# Substitutions in a minibinder against a dCMP deaminase family protein

## The starting design

The starting design was a 75-residue, three-helix minibinder directed at a dCMP deaminase family protein.

Target sequence: MRSKDPQTQVGSVIVDENHRIVSLGYNGMPRGIDDDNLPWGHGEGLDSKYLYVCHAEFNAVLNVRSGASIEGCTIYSTLFPCNECAKAIIQSGIKEVVYDSDKYADSITTIASKRLFDLAGVKYRQYKGRRPYIQYK

Starting binder sequence: EESEDVAEFIFQFITFFQEFFEKGGDEDELEKAVYDFVDYIHENDPEKDEDLIRLAEEFVKEFKEFYKEFFEENQ

The predicted pose of the binder on its target:
Amino acid sequence: MRSKDPQTQVGSVIVDENHRIVSLGYNGMPRGIDDDNLPWGHGEGLDSKYLYVCHAEFNAVLNVRSGASIEGCTIYSTLFPCNECAKAIIQSGIKEVVYDSDKYADSITTIASKRLFDLAGVKYRQYKGRRPYIQYK
Amino acid sequence: EESEDVAEFIFQFITFFQEFFEKGGDEDELEKAVYDFVDYIHENDPEKDEDLIRLAEEFVKEFKEFYKEFFEENQ
Repeated sequence: MRSKDPQTQVGSVIVDENHRIVSLGYNGMPRGIDDDNLPWGHGEGLDSKYLYVCHAEFNAVLNVRSGASIEGCTIYSTLFPCNECAKAIIQSGIKEVVYDSDKYADSITTIASKRLFDLAGVKYRQYKGRRPYIQYK
Repeated sequence: EESEDVAEFIFQFITFFQEFFEKGGDEDELEKAVYDFVDYIHENDPEKDEDLIRLAEEFVKEFKEFYKEFFEENQ
């Protein structure tokens, strides 16, 4: 099932050194769980969707095609990865992050992500090129 | 500069993917959109078309496998 998160339009794509796409991911609830059994809103405590949603980067790292290598790949993400996704990116062997937006640059989790990437030698850069012009339908 | 072209292609398709999945698009629509993008680039930036065609073809192949496993299972 596609993402049901009404507030997050997040995608991530992992590309190898030969410019082949080896994985992609979107925000969504964990596989095998009926979406109706988990909250999608901004409730408090256990009713908060943020306790349950898997981020696009996390899913992309885990969705790598059988037989494909993620080592040395570049991940492209619409938002700068949070600290938990940064750890997954580092552990997977990805060497570069290209992000579109860092609108949460002041958040502690984004600052932590940059620190982790700096220490691990993972490069990151903001995409500055042309804006999307291809639309579905 | 070549990596920037790849980034442009990827961010075009990330934006497309968000709409595609929200509206329940199918495999044929995805293939068409990828080849339409390649055609657009070919007409506007023809010197880049071989690398982009290869990227698009691999993407379609890989996405068909991921689409079946990732989106059909336990949806």

All structures and outcomes described here came from computational prediction, and none was measured in an experiment.

Helix 1 lay across the target's strands, with binder I10 and I14 against target V13, and binder F11 among target Y76, S77, V98, Y99, D100 and Y127. Binder E4 and E8 formed salt bridges with target R125 and R130, respectively. Helix 2 met the target's C-terminal stretch, from Y133 to Y136, while helix 3 rested on target I21, L24, N63 and R65.

Each trial introduced substitutions into the parent sequence, meaning the best binder up to that point, and was compared with it.

## Trial 1: E8D and F16L

E8D and F16L, both in helix 1, were together predicted to be neutral. The shorter D8 gave up the salt bridge to target R130 but hydrogen-bonded to target Y127, possibly an even exchange. L16 still touched target I134 but no longer reached Q135 or Y136. Neither substitution was kept.

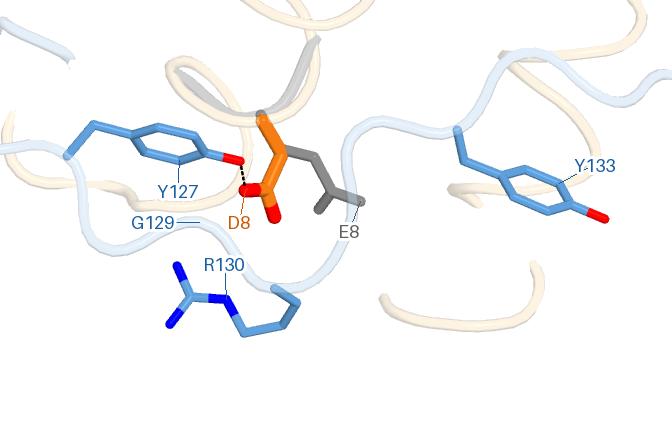
E8D beside target Y127, G129, R130 and Y133, with the old side chain in gray, the new one in orange and target residues in blue. Here and below, any dashes link polar atoms that lie close in one sampled model; the description keeps to bonds found in a majority of the models.

## Trial 2: E4R, A7L, E8N and F59P

E4R, A7L, E8N and F59P produced a large predicted loss and were discarded. The variant could not be placed reliably on the target, so explanations rest on the old contacts. E4R and E8N removed the acids paired with target R125 and R130, and A7L added bulk beside target Y76 and Y127. F59P replaced a ring lying on target I21 and L24 with a proline that probably disrupted helix 3.

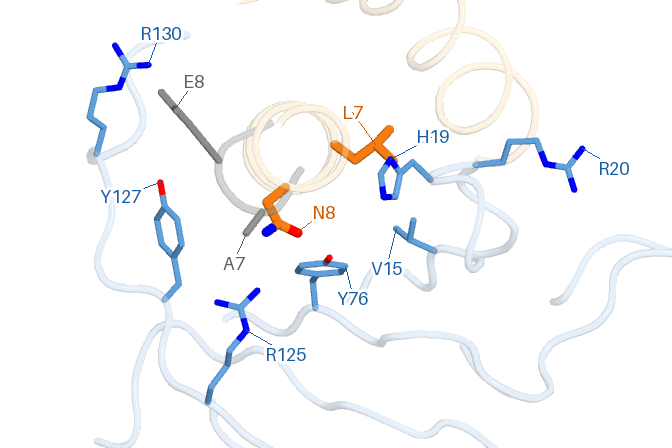
A7L and E8N, overlaid on the earlier design's pose, near target Y76, R125, Y127 and R130.

## Trial 3: E8W, F17I, E62Y and Q75M

With E8W, F17I, E62Y and Q75M, predicted binding was essentially unchanged. W8 lay against target Y127 and R130 without a salt bridge, suggesting that this charge pair was dispensable. I17 lost the phenylalanine's contact with target Y26, Y62 stayed against target R65, and terminal M75 made no lasting contact. Binder E19 and K23 gained hydrogen bonds to the backbone of target Y136, while binder E29 lost its bond to that residue. The parent sequence was retained.

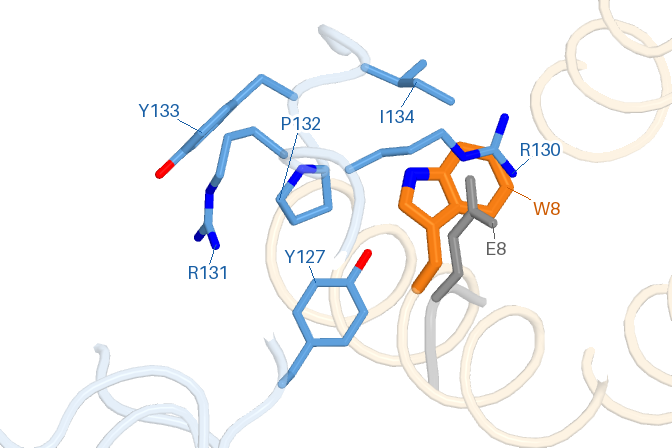
E8W with target Y127, R130, Y133 and neighboring residues.

## Trial 4: E65Q

E65Q, in helix 3, was predicted to be neutral and was not kept. Both glutamate and glutamine only grazed target R65, which may explain why removing the charge mattered little.

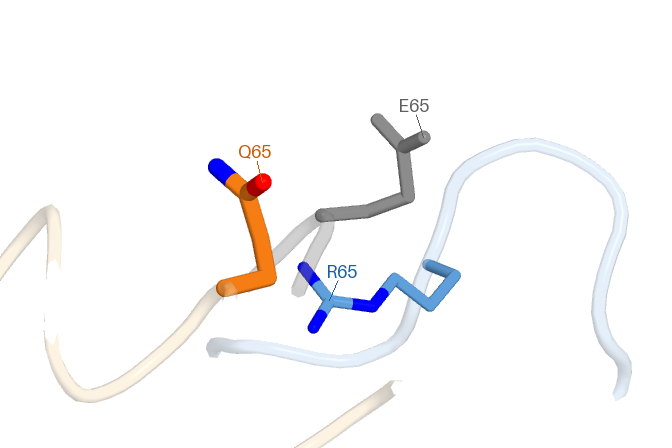
Binder substitution E65Q next to target R65.

## Trial 5: F70N and F71W

F70N and F71W, late in helix 3, left the design about as likely to bind, by the model. Position 70 was only marginally in contact with target N63 before and after. The larger W71 reached target Y26, while binder Q12 lost a hydrogen bond to the backbone of target I134. The pair was set aside.

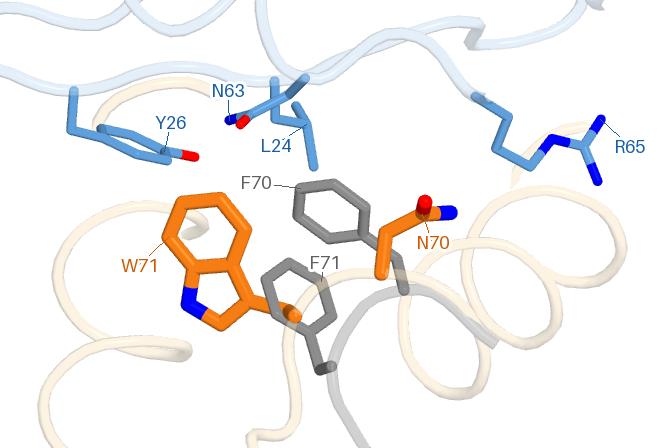
F71W and F70N near target L24, Y26, N63 and R65, with the old binder overlaid on the new pose.

## Trial 6: L55M

L55M, in helix 3, was predicted to boost binding and entered the parent sequence. The leucine had only brushed target H19, R20 and I21, and the methionine made no persistent target contact, so the contacts did not explain the gain. A flexible, unbranched side chain may have fitted better among the binder's own helices.

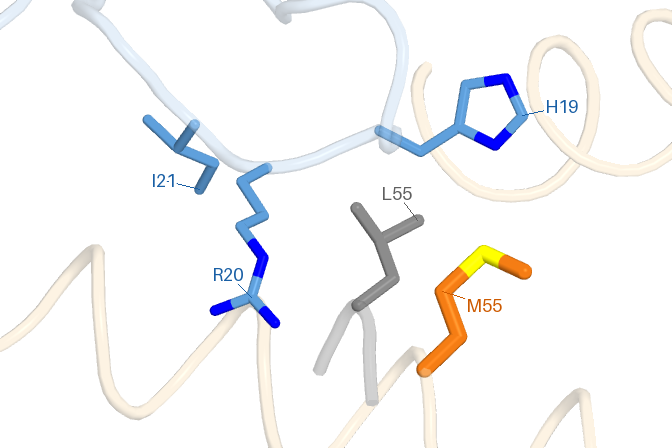
L55M near target H19, R20 and I21.

## Trial 7: E1P and F66Y

E1P and F66Y gave neither a predicted gain nor a loss. At the N-terminus, P1 picked up a contact with target H19. In helix 3, Y66 kept target L24 and N63 but exchanged S23 and R65 for G25, so the site appeared to accommodate either aromatic ring. The parent sequence stayed as it was.

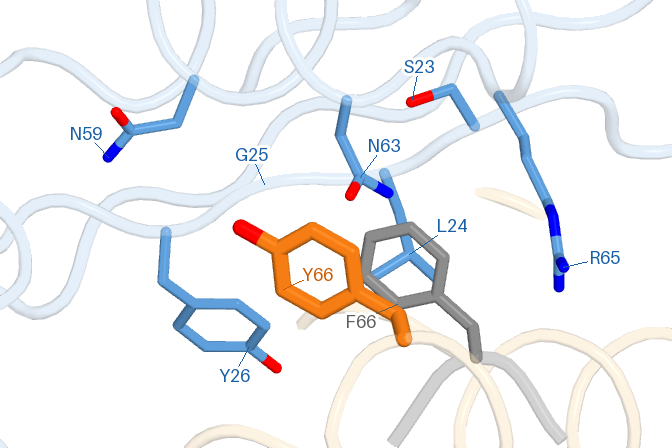
F66Y with target S23, L24, G25, N63 and R65.

## Trial 8: I10L, F16Y, Q18L and A33S

The variant carrying I10L, F16Y, Q18L and A33S was a poorer predicted binder and was dropped. L10 kept target Y76 but touched V15 in place of V13. L18 lay against target Q9, V10, G11 and Y26, without the glutamine's hydrogen bond to the Q9 backbone. Y16 and S33 preserved their contacts with the target's C-terminal stretch while making those positions more polar. No single substitution could be held responsible.

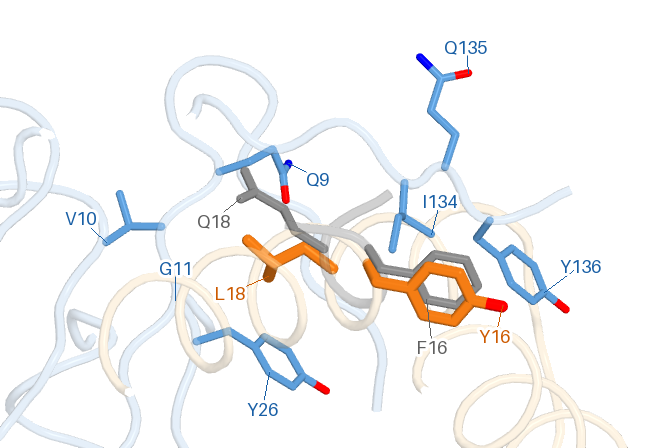
Q18L and F16Y with target Q9 to G11, Y26 and I134 to Y136.

## Trial 9: A7D and D51I

A7D and D51I were jointly predicted to be neutral and were not adopted. D7 kept the alanine's contacts with target Y76 and Y127, adding a hydrogen bond to Y76 and a salt bridge to R125. Binder E4 lost its own bridge to that arginine, so one acid may simply have replaced another. In helix 3, I51 gained a contact with target H19.

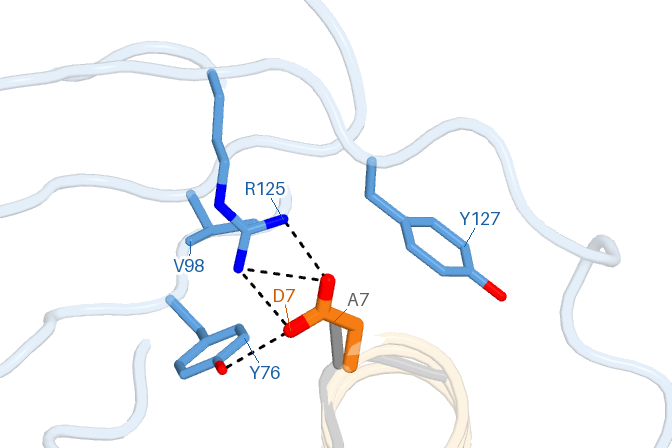
A7D among target Y76, V98, R125 and Y127.

## Trial 10: S3G, F11L, Q18Y and Y40P

S3G, F11L, Q18Y and Y40P were predicted to diminish binding greatly, and the parent sequence was retained. The binder shifted on the target. L11 still met target Y76, D100 and Y127 but lost S77, T78, V98 and Y99, suggesting an underfilled pocket. Y18 lacked the hydrogen bond to target Q9, P40 lost contact with target I134, and G3 remained peripheral. Glycine and proline may also have destabilized helices 1 and 2.

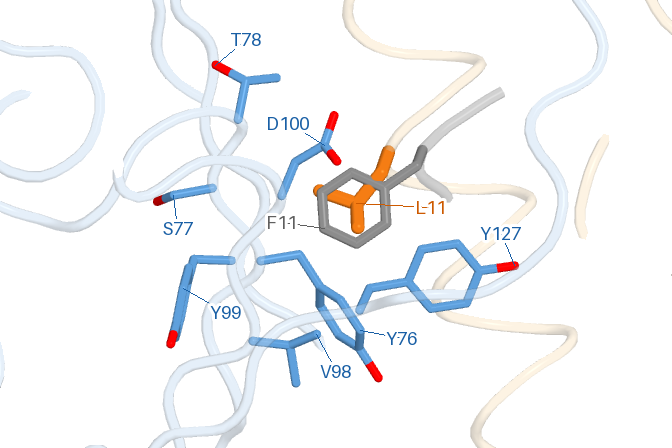
F11L with target Y76 to T78, V98 to D100 and Y127.

## Trial 11: E1P and Q18T

E1P with Q18T made a better predicted binder, which became the parent sequence. Position 1 had no stable target contact in either form. The smaller T18 kept target Y26 but released Q9, while binder F13 and M55 gained contacts with target V13 and H19, respectively. Helix 1 may have settled more snugly on the strands, although the two substitutions were not tested singly.

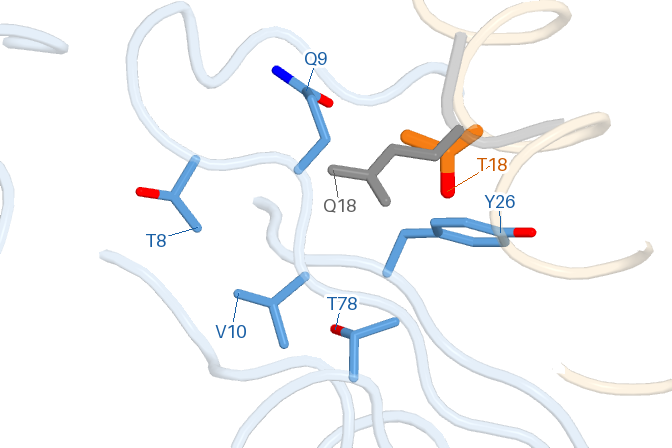
Q18T near target Q9, V10, Y26 and T78.

## Trial 12: E8D and F37M

E8D and F37M were predicted to be deleterious and were not kept. D8 again traded the target R130 salt bridge for a hydrogen bond to target Y127. M37, in helix 2, still touched target I134, but binder Q12, T15 and F16 each lost a contact along that stretch. Since E8D had belonged to a neutral pair in trial 1, losing the ring at 37 was the likelier cause, though it was not isolated.

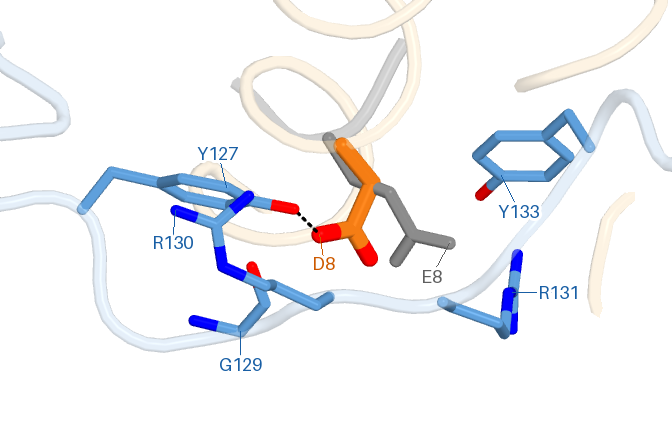
E8D beside target Y127, R130, R131 and Y133.

## Trial 13: G24D

G24D made the design less likely to bind, by the model, and was discarded. Neither residue held a target contact from this loop between helices 1 and 2. Binder F17 gained contacts, but binder Q12, F16 and T18 lost interactions with target I134, Q135 and Y26, respectively. Glycine may have allowed a turn that aspartate strained.

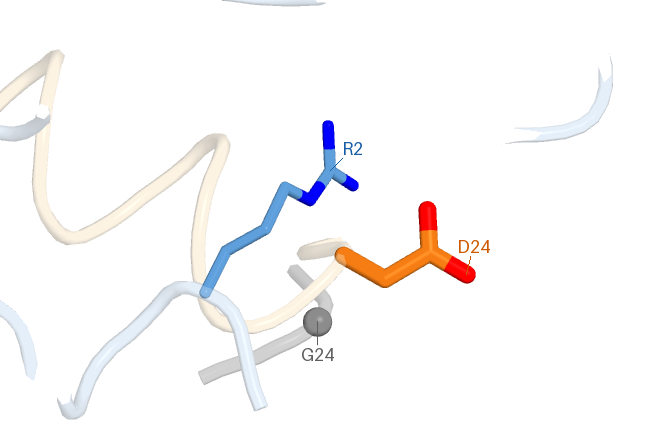
G24D with target R2.

## Trial 14: D26E

D26E, in the same loop, brought a predicted loss and was not kept. Neither acid engaged the target, yet binder F13, T18 and A33 lost contacts with target V13, Y26 and Y136, respectively, while binder P1 and D45 gained contacts elsewhere. Aspartate often caps the start of a helix, and glutamate may have done so less well for helix 2.

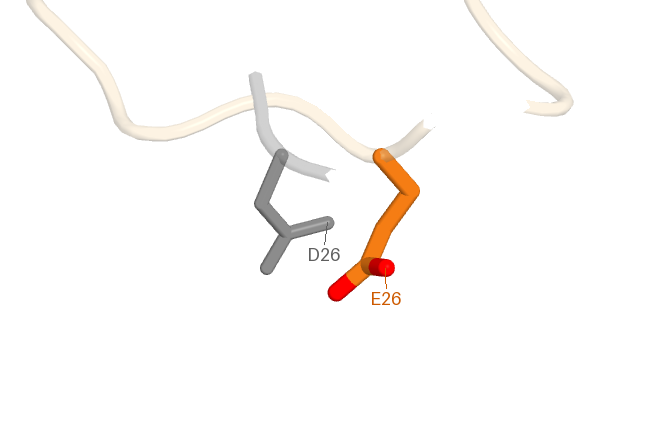
D26E, with the old binder overlaid on the new pose and no target residue near enough to draw.

## Trial 15: A7D, E8D, Q12D and E65R

A7D, E8D, Q12D and E65R were predicted to be beneficial, and all passed into the parent sequence. D7 hydrogen-bonded to target Y76 and paired with target R125, while D8 left target R130 and hydrogen-bonded to target Y127. D12 lost the glutamine's bonds to the backbone of target Y133 and I134, and binder R65 lost the salt bridge that E65 had by then formed with target R65.

Meanwhile, binder F13 gained target I21, and binder F17 gained target G11 and V13. Closer seating on the strands may have outweighed the lost polar contacts. A7D and E8D had brought no predicted gain in earlier combinations, so the credit belonged to the set.

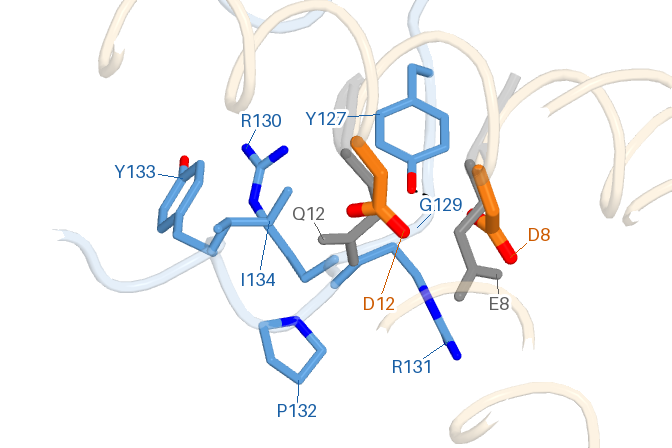
E8D and Q12D with target Y127 and G129 to I134.

## Trial 16: I10V

I10V had no appreciable effect on predicted binding and was not adopted. The smaller valine lost target V15 but kept V13 and Y76, which apparently sufficed at this hydrophobic site.

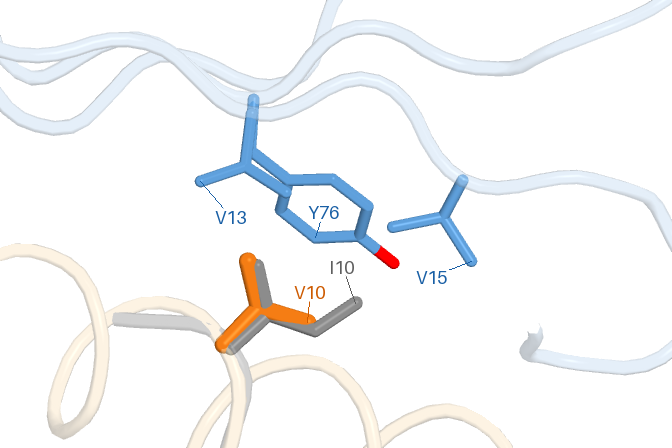
I10V with target V13, V15 and Y76.

## Trial 17: F11L, I14A, E19K and K23H

F11L, I14A, E19K and K23H yielded a poorer predicted binder, leaving the parent sequence in place. L11 retained only target Y76 and Y127. A14 scarcely reached the target, whereas isoleucine had covered G11, S12, V13 and Y76. Positions 19 and 23 had no lasting target contacts before or after, so the loss probably came from shrinking the central hydrophobic side chains.

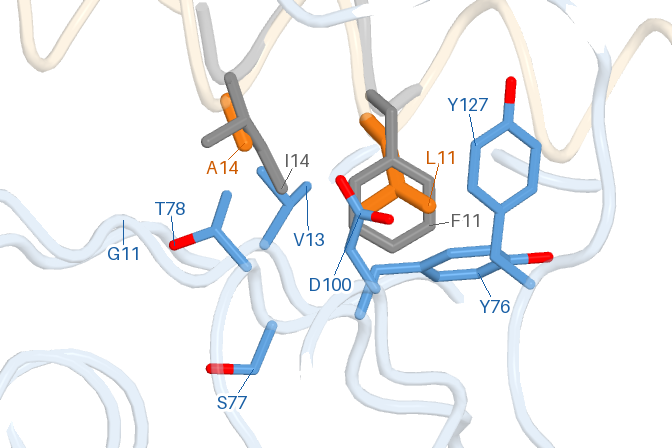
F11L and I14A with target G11, V13, Y76, D100 and Y127.

## Trial 18: I10M, K23R, E62R and R65K

I10M, K23R, E62R and R65K were predicted to be neutral overall and were not kept. M10 reproduced the isoleucine's contacts with target V13, V15 and Y76. Binder R62 stayed on target I21 but brought a like charge near target R65, with no evident net cost. Binder R23 and K65 had no persistent target contacts.

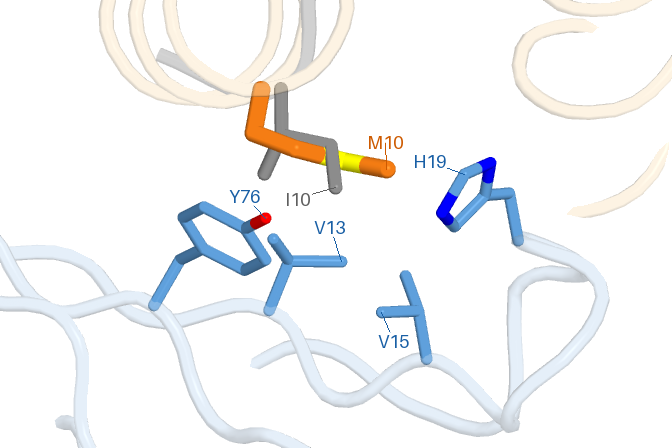
I10M with target V13, V15, H19 and Y76.

## The final design

The best design came from trial 15 and carried E1P, A7D, E8D, Q12D, Q18T, L55M and E65R. It was far more likely to bind than the starting design, by the model, and its interface was predicted with confidence.

Final binder sequence: PESEDVDDFIFDFITFFTEFFEKGGDEDELEKAVYDFVDYIHENDPEKDEDLIRMAEEFVKEFKRFYKEFFEENQ

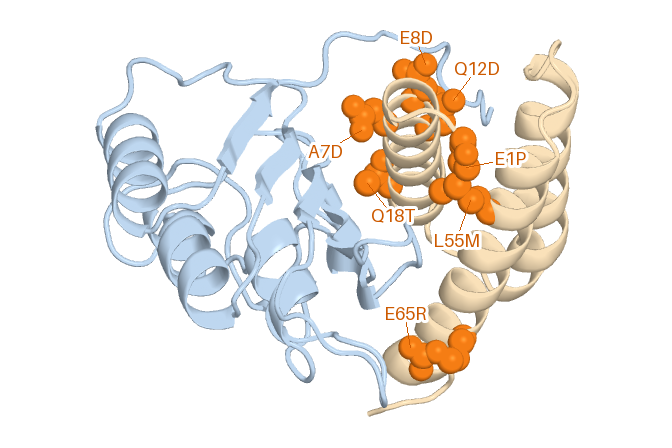
The final complex, with the target in pale blue, the binder in pale orange and side chains that differ from the start as orange spheres.

## What the target wants from a binder

The predictions favored a hydrophobic helix 1 face on the target's strands. Binder F11 filled the site around target Y76, V98 and Y127, while binder I10, F13, I14 and F17 surrounded target V13. Position 10 accepted valine or methionine, but variants that shrank F11 or I14 fared worse, always alongside other substitutions.

Binder F59, F63 and F66 extended this surface over target I21 and L24, and binder F37 and Y40 covered target I134. At the edge, the favored design had aspartates at 7 and 8, suited to target Y76, R125 and Y127, and threonine at 18. Methionine at 55 was the only substitution to give a predicted gain alone. Salt bridges to target R130 and R65 appeared dispensable.

The predictions argued against prolines within helices, which appeared in both large losses, and against altering binder G24 or D26, loop residues that mattered without contacting the target.